# Antibody Fv substitutions against a Desulfurococcaceae 4Fe-4S ferredoxin

A glutamate on a helix sits at the centre of this site on a 4Fe-4S ferredoxin from Desulfurococcaceae. All structures and binding effects here are computed and await experimental confirmation.

Target: MYILPRLIDVNAKASILREAKRILVAGRCVESEHREILEEVAGKGGYVVLTACPEAEHVNMLGFKLAGILARGSYEEVAVLTVDGSLHCTQLHWMLEEVCKISGKCPARRHIVIYKGKPREISVEAVKASRFLYRVDKLLGSSGGAPVD

Starting Fv: VH: EVQLQESGPSLVKPSQTLSLTCSVTGDSDTNKSISWIRKFPGNKLEYMGYIKSLGDTYYHPSLKSRISITRDTSKNQYYLQLNSVTTEDTATYYCARFGYDYWGQGTSVTVSS VL: DIVLTQSPATLSVTPGDSVSLSCRASQSVVNLLHWYQQKSHESPRLLIKYASALESGIPSRFSGSGSGTDFTLSINSVETEDFGMYFCQQLYDEPSTFGGGTKLEIK

Predicted starting complex, target first:
């Protein structure tokens, strides 16, 4: 089976990265379980696609590598694609937000989750709120207690 | 359907400037970069450089002093300029878009007096 | 610059034979290596991305394997339309470089 390049393995000045307009970081479970959705999201949008797995790879090193890539190239967008509710891959969304804070000038960001078999865009605000269980708890109360499942 | 087409002179004299145009049609995504690659006699391929959708460029270090890659986004055209050519610049010149899934048909350029 | 060495330089086969073409890098390129076919008077055609991913529209008789420094393009049961030049390209480091090519010809 084919394997997309791993974020942790690439040279930050790799020609395949620096030629690209956009970077897509996909959870490795997306490559193995949702290949058609990955191809749909990456489409004809000038993405170079890299995989990451925070279960197998330290999220701090993934973040440091991504920050190095952004410092060594000029990109219009960085996107993260994960399976929603994934125990470890959800960290990739938080990682992108942290990389943007430390990089000084972050390109446009997209956060995409696969929920019920479809790719769903989520806001930066939702990603940020998800780090704070108290804020999520308050929001559920304010929205009238809609089931989370 | 995406098509790339190179155009320009087939014969250039030594010390002159080689100027080529890559015209892109049928691409709904005009935001991809364009790379220039040449093939020498003897089937050796050389990556020359690229220009990105926002105008950033990269040039092969051996060509950096004499190469220029530019674009006109209103015409969806990309330009290669190679100054001070010698007979060693005789090659078939290709343009290719990011992903290398579409290449032009190539244009043969001979440098001789 | 990363040097890609392809072997053999020429491979003569009969249609129906299975063949393997080698590309060896002077340093690790991980899996950032593409394979191309180029027939006479045509532009290169992308066959394999990232060492092993078959490009859309390419026949399944083509496959790629390897990582690091040693890469193989395999053609299972060569057909008459497969004769031509084959090139590897690394995209791991700038400048991107190509191998010298392997000519696949009819015996």
């Amino acid at each position: 089976m084919y394997i997309l390049p791993r974020l942790i393995d690439v040279n930050a000045k790799a020609s395949i990265l620096r030629e690209a307009k956009r970077i897509l970081v996909a959870g490795r479970c997306v490559e193995s379980e949702h290949r058609e959705i990955l191809e749909e999201v990456a489409g004809k949008g000038g993405y170079v696609v890299l995989t990451a797995c925070p279960e197998a790879e330290h999220v701090n090193m993934l973040g440091f590598k991504l920050a190095g890539i952004l410092a060594r190239g000029s990109y219009e967008e960085v996107a993260v694609l994960t399976v929603d509710g994934s125990l470890h891959c959800t960290q990739l969304h938080w990682m992108l937000e942290e990389v943007c804070k430390i990089s000084g000038k972050c390109p446009a960001r997209r956060h995409i989750v696969i929920y019920k078999g479809k790719p769903r865009e989520i806001s930066v605000e939702a990603v940020k709120a998800s780090r704070f269980l108290y804020r999520v708890d308050k929001l559920l109360g304010s929205s009238g207690g809609a089931p989370v499942d | 359907e995406v098509q790339l087409q190179e155009s320009g002179p087939s014969l250039v004299k030594p010390s002159q400037t080689l100027s080529l145009t890559c015209s892109v049609t049928g691409d709904s995504d005009t935001n991809k970069s364009i790379s220039w690659i040449r093939k020498f006699p003897g089937n050796k391929l050389e990556y020359m450089g690229y220009i990105k959708s926002l105008g950033d460029t990269y040039y092969h270090p051996s060509l950096k002093s004499r190469i220029s890659i530019t674009r006109d986004t209103s015409k969806n055209q990309y330009y290669l300029q190679l100054n001070s050519v010698t007979t060693e610049d005789t090659a078939t010149y290709y343009c290719a878009r990011f992903g290398y899934d579409y290449w032009g048909q190539g244009t043969s350029v001979t440098v001789s007096s | 610059d990363i040097v890609l060495t392809q072997s053999p330089a020429t491979l003569s086969v009969t249609p129906g034979d299975s063949v393997s073409l080698s590309c060896r890098a002077s340093q690790s390129v991980v899996n950032l290596l593409h394979w191309y076919q180029q027939k006479s008077h045509e532009s290169p055609r992308l066959l394999i991305k990232y060492a092993s991913a078959l490009e859309s529209g390419i026949p399944s008789r083509f496959s790629g394997s390897g990582s690091g420094t040693d890469f193989t393009l395999s053609i299972n049961s060569v057909e008459t339309e497969d004769f031509g030049m084959y090139f590897c390209q690394q995209l791991y480091d700038e400048p991107s470089t190509f191998g010298g090519g392997t000519k696949l010809e009819i015996k």

Binder residues carry H: (heavy chain) or L: (light chain), and target residues have no prefix. Numbering is sequential along each chain. The starting Fv is the first running best.

## L:Glu94Asn and L:Ser96Val

In CDR-L3, L:Glu94 lies against Ser15 and Arg18, forming a salt bridge with the arginine, while L:Ser96 grazes Ser15. This candidate is predicted to bind far more weakly than the running best and is dropped.

No reliable pose emerges. The shorter asparagine may cover Arg18 poorly, or the branched valine may crowd the loop.

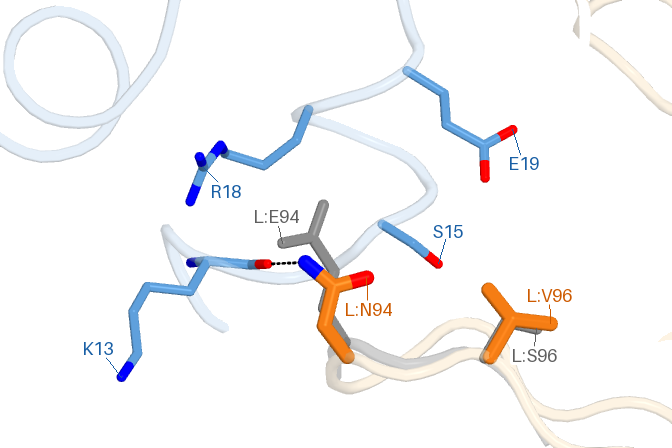
L:Glu94Asn and L:Ser96Val near Ser15 and Arg18, with old side chains gray, new ones orange and target residues blue. Here and below, any dashes link polar atoms that lie close in one sampled model; the text counts only contacts that most of the models share.

## L:Tyr50Ile and L:Ala53Met

In CDR-L2, L:Tyr50 rests on Leu4, Pro5 and Ile16, and L:Ala53 on Tyr2. The pair improves predicted binding and is carried forward.

L:Ile50 keeps Leu4 and Pro5 but releases Ile16, and L:Met53 stays on Tyr2. Elsewhere, H:Asp29 gains a salt bridge to Lys21. Aliphatic side chains plausibly suit this hydrophobic N-terminal stretch, though neither substitution can be credited alone.

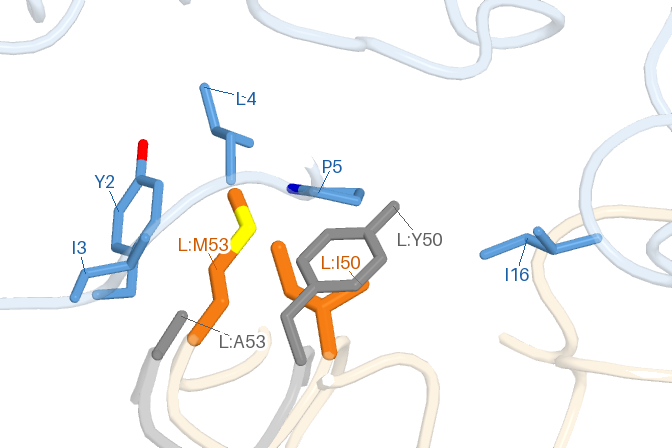
L:Tyr50Ile and L:Ala53Met beside Tyr2, Leu4, Pro5 and Ile16.

## H:Tyr50Met and H:Tyr100Leu

H:Tyr50 in CDR-H2 packs against Arg18 and Glu19, while H:Tyr100 in CDR-H3 both packs against Glu19 and hydrogen-bonds to it. The modelled variant engages the target much less strongly than the running best and is discarded.

Its pose is too uncertain to read. Losing two rings and a hydrogen-bond donor probably leaves Glu19 poorly enclosed.

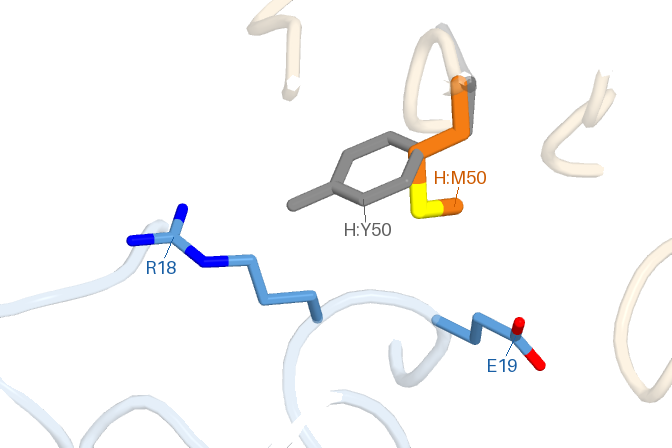
H:Tyr50Met beside Arg18 and Glu19.

## H:Tyr50His and H:Leu54Phe

Both lie in CDR-H2, with H:Tyr50 against Arg18 and Glu19, and H:Leu54 against Ser74 and Glu76. This variant is expected to associate far less readily than the running best and is not kept.

H:His50 touches Glu19 and hydrogen-bonds to the Arg18 backbone, while H:Phe54 reaches only Glu76. Framework residue H:Tyr47 loses its hydrogen bond to Glu19. The smaller histidine may support the arrangement around the glutamate less well, although the phenylalanine could also contribute.

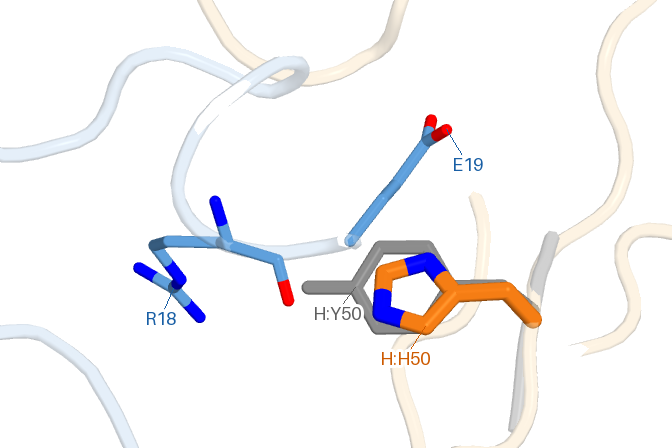
H:Tyr50His next to Arg18 and Glu19.

## H:Phe98Tyr and L:Glu94Leu

H:Phe98 in CDR-H3 covers Glu19, Ala20 and Gly46, and L:Glu94 contacts Ser15 and pairs with Arg18. Computed affinity is about on par with the running best, which stays in place.

H:Tyr98 retains Glu19 and Ala20. L:Leu94 packs against Ser15 and Arg18 without a salt bridge, and H:Tyr50 gains a hydrogen bond to Arg18. The charge pair thus looks dispensable here, perhaps because leucine preserves the packing.

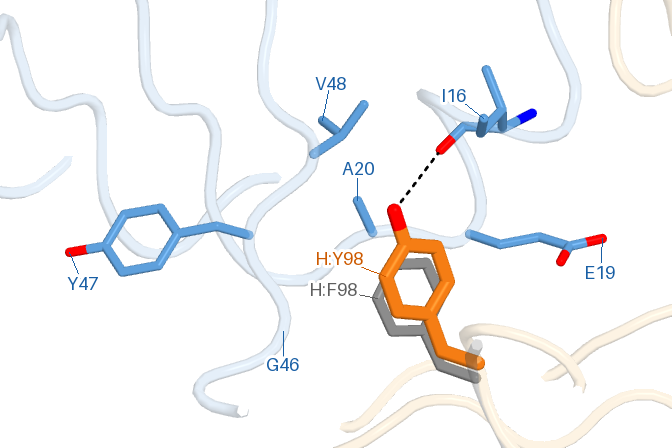
H:Phe98Tyr among Glu19, Ala20 and Gly46.

## L:Leu91Gln and L:Tyr92Asn

In CDR-L3, L:Leu91 packs against Ile16 and hydrogen-bonds through its backbone to Ser15 and Ile16. L:Tyr92 lies on Val10 and Asn11. Together the substitutions are predicted to enhance affinity, and the candidate becomes the running best.

L:Gln91 keeps the leucine's contacts and adds a hydrogen bond to Glu19. L:Asn92 hydrogen-bonds with Asn11, while L:Leu32 takes up Val10. The amides likely help by satisfying polar groups with little loss of packing.

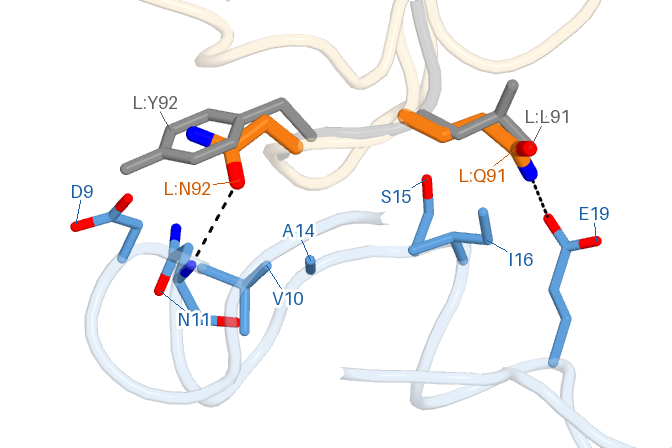
L:Leu91Gln and L:Tyr92Asn with Val10, Asn11, Ser15, Ile16 and Glu19.

## H:Phe98Leu and L:Gln91Tyr

H:Phe98 spans Glu19, Ala20, Gly46 and the target's Tyr47, while L:Gln91 links Ser15, Ile16 and Glu19. This candidate is predicted to bind much more weakly than the running best and is set aside.

No dependable pose is found. Both positions border Glu19, so shrinking one side chain while enlarging the other may disrupt its surroundings.

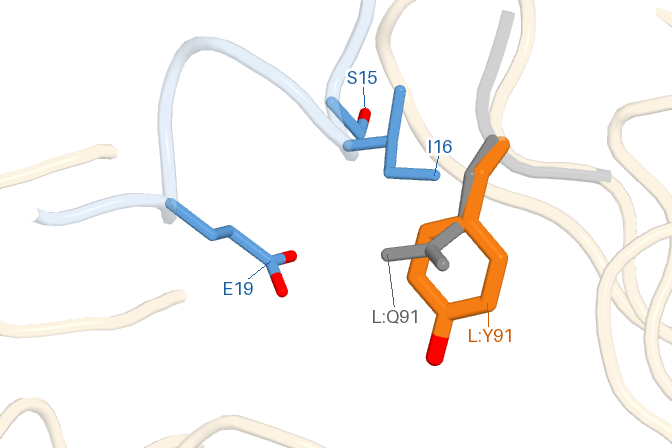
L:Gln91Tyr near Ser15, Ile16 and Glu19.

## H:Tyr100Phe and L:Asn31Asp

H:Tyr100 hydrogen-bonds to Glu19, and L:Asn31 in CDR-L1 to the Ile3 backbone. The pair severely impairs predicted binding and is dropped.

Both bonds disappear. H:Phe100 only brushes Tyr2 and Glu19, L:Asp31 rests on Pro5, and light-chain packing on Leu4, Asp9 and Val10 is lost. Each substitution preserves shape but removes a hydrogen-bond donor, suggesting that at least one donor matters.

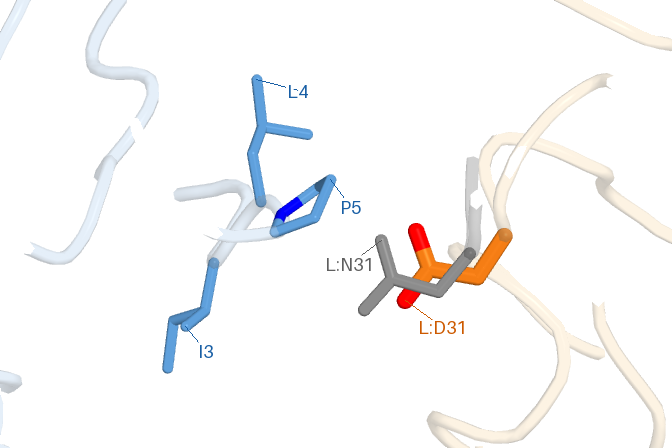
L:Asn31Asp beside Ile3, Leu4 and Pro5.

## H:Phe98Gly and L:Ser52Ile

H:Phe98 contacts Glu19, Ala20, Gly46 and the target's Tyr47, and L:Ser52 in CDR-L2 touches Tyr2. The modelled variant engages the target less strongly than the running best and is not retained.

H:Gly98 hardly reaches Glu19, L:Ile52 shifts to Ile3, and heavy-chain contacts around Lys21 and Glu76 rearrange. The space vacated by the ring is a plausible cause.

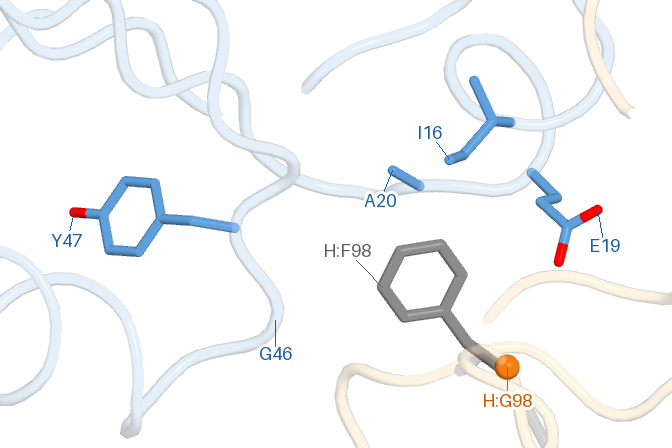
H:Phe98Gly with Glu19, Ala20, Gly46 and the target's Tyr47.

## L:Leu32Tyr and L:Ile50Arg

L:Leu32 in CDR-L1 sits against Pro5, Val10 and Ile16, and L:Ile50 against Tyr2, Leu4 and Pro5. This variant is expected to associate much less readily than the running best and is discarded.

L:Tyr32 keeps all three partners, but L:Arg50 retains only Pro5, and L:Asn92 loses its bond to the Asn11 backbone. A charge probably suits this hydrophobic patch poorly, and the larger ring may displace neighbours.

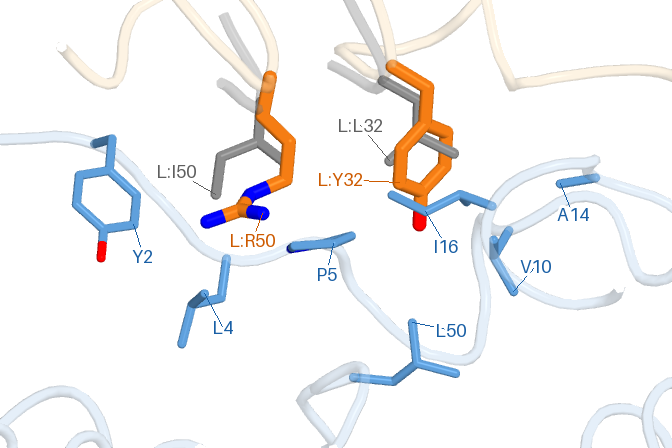
L:Leu32Tyr and L:Ile50Arg facing Tyr2, Leu4, Pro5, Val10 and Ile16.

## H:Asp29Asn and H:Ser35His

In CDR-H1, H:Asp29 forms a salt bridge with Lys21, and H:Ser35 skims Glu19. Computed affinity roughly matches the running best, so neither substitution is adopted.

H:Asn29 has no lasting target contact. H:His35 packs against Glu19, while H:Tyr47 loses its bond to that residue. The gains and losses may offset each other.

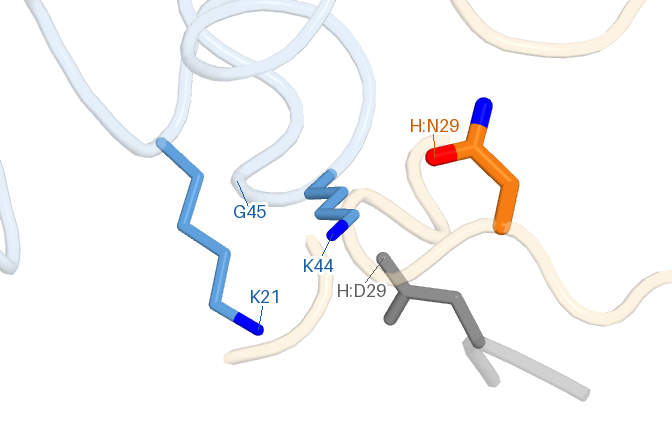
H:Asp29Asn near Lys21.

## H:Asp29Asn and H:Leu54Gln

H:Asp29 pairs with Lys21, and H:Leu54 leans on Glu76. The substitutions are predicted to roughly preserve affinity, and the running best stands.

The salt bridge goes again, H:Gln54 only brushes Ser74, Tyr75 and Glu76, and H:Ser53 loses its hydrogen bond to Glu76. These peripheral contacts appear to contribute little, perhaps because water competes for them.

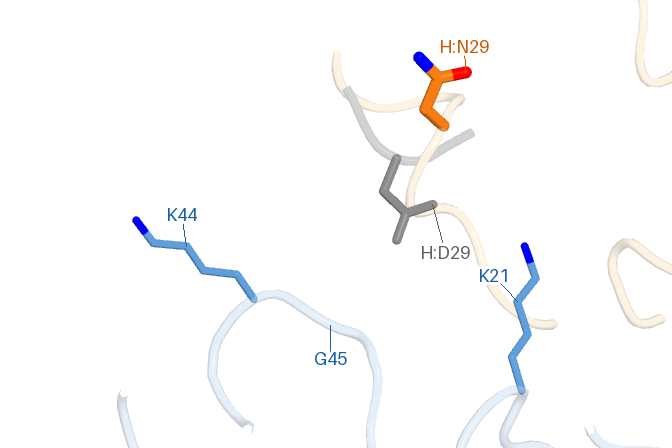
H:Asp29Asn with Lys21, Lys44 and Gly45.

## H:Lys32Asp and L:Asp93Tyr

H:Lys32 in CDR-H1 grazes Gly46. L:Asp93 in CDR-L3 hydrogen-bonds to Asn11 and forms a salt bridge with Lys13. This candidate is predicted to bind more strongly than the running best and replaces it.

L:Tyr93 trades both polar interactions for packing on Asn11, and H:Asp32 just reaches Lys21. The contacts do not readily explain the gain, though a negative charge near Lys21 or extra surface buried by the ring could help.

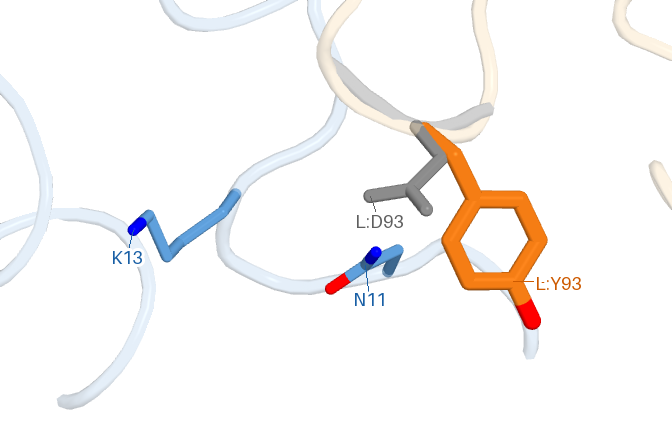
L:Asp93Tyr beside Asn11 and Lys13.

## L:Met53Ala and L:Gln91Tyr

L:Met53 rests on Tyr2, and L:Gln91 contacts Ser15, Ile16 and Glu19. The pair weakens predicted binding and is not kept.

L:Ala53 still touches Tyr2. L:Tyr91 preserves the backbone bonds and Ile16 packing but makes no hydrogen bond to Glu19. That loss may underlie the decline in both L:Tyr91 candidates, although each carries a second substitution.

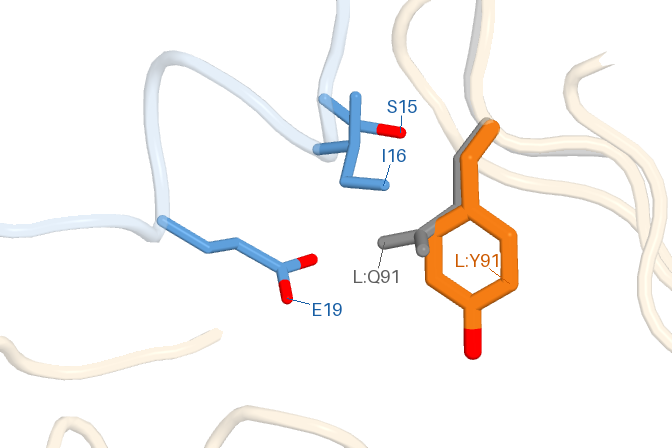
L:Gln91Tyr against Ser15, Ile16 and Glu19.

## The resulting design

The overall best carries H:Lys32Asp, L:Tyr50Ile, L:Ala53Met, L:Leu91Gln, L:Tyr92Asn and L:Asp93Tyr. It is predicted to bind far better than the starting Fv, with a confidently modelled interface.

Final Fv: VH: EVQLQESGPSLVKPSQTLSLTCSVTGDSDTNDSISWIRKFPGNKLEYMGYIKSLGDTYYHPSLKSRISITRDTSKNQYYLQLNSVTTEDTATYYCARFGYDYWGQGTSVTVSS VL: DIVLTQSPATLSVTPGDSVSLSCRASQSVVNLLHWYQQKSHESPRLLIKIASMLESGIPSRFSGSGSGTDFTLSINSVETEDFGMYFCQQQNYEPSTFGGGTKLEIK

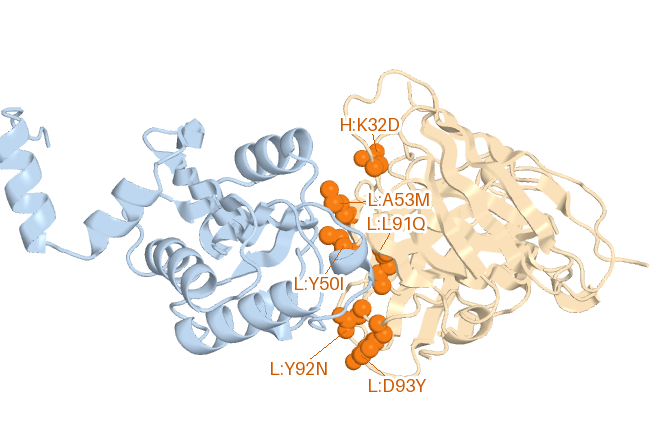
The whole final complex, with the target pale blue, the binder pale orange and side chains that differ from the start as orange spheres.

## What this target wants

The predictions favor surrounding Glu19 with hydrogen-bond donors (H:Tyr47, H:Tyr100 and L:Gln91) and aromatic packing (H:Tyr50, with phenylalanine or tyrosine at H:98). They also favor aliphatic side chains at L:32, L:50 and L:53 over the hydrophobic patch running from Tyr2 to Ile16. L:Asn31 and L:Asn92 supply amides for the target backbone, L:Tyr93 covers Asn11, and either glutamate or leucine at L:94 can pack against Arg18. Salt bridges to Lys13, Arg18 and Lys21 appear expendable.

Because substitutions come in pairs, preferences at single positions remain inferences. With that caveat, the predictions argue against removing the donors at H:100 and L:31, shrinking the rings at H:50 and H:98, placing tyrosine at L:91, or adding bulk and charge at L:32 and L:50.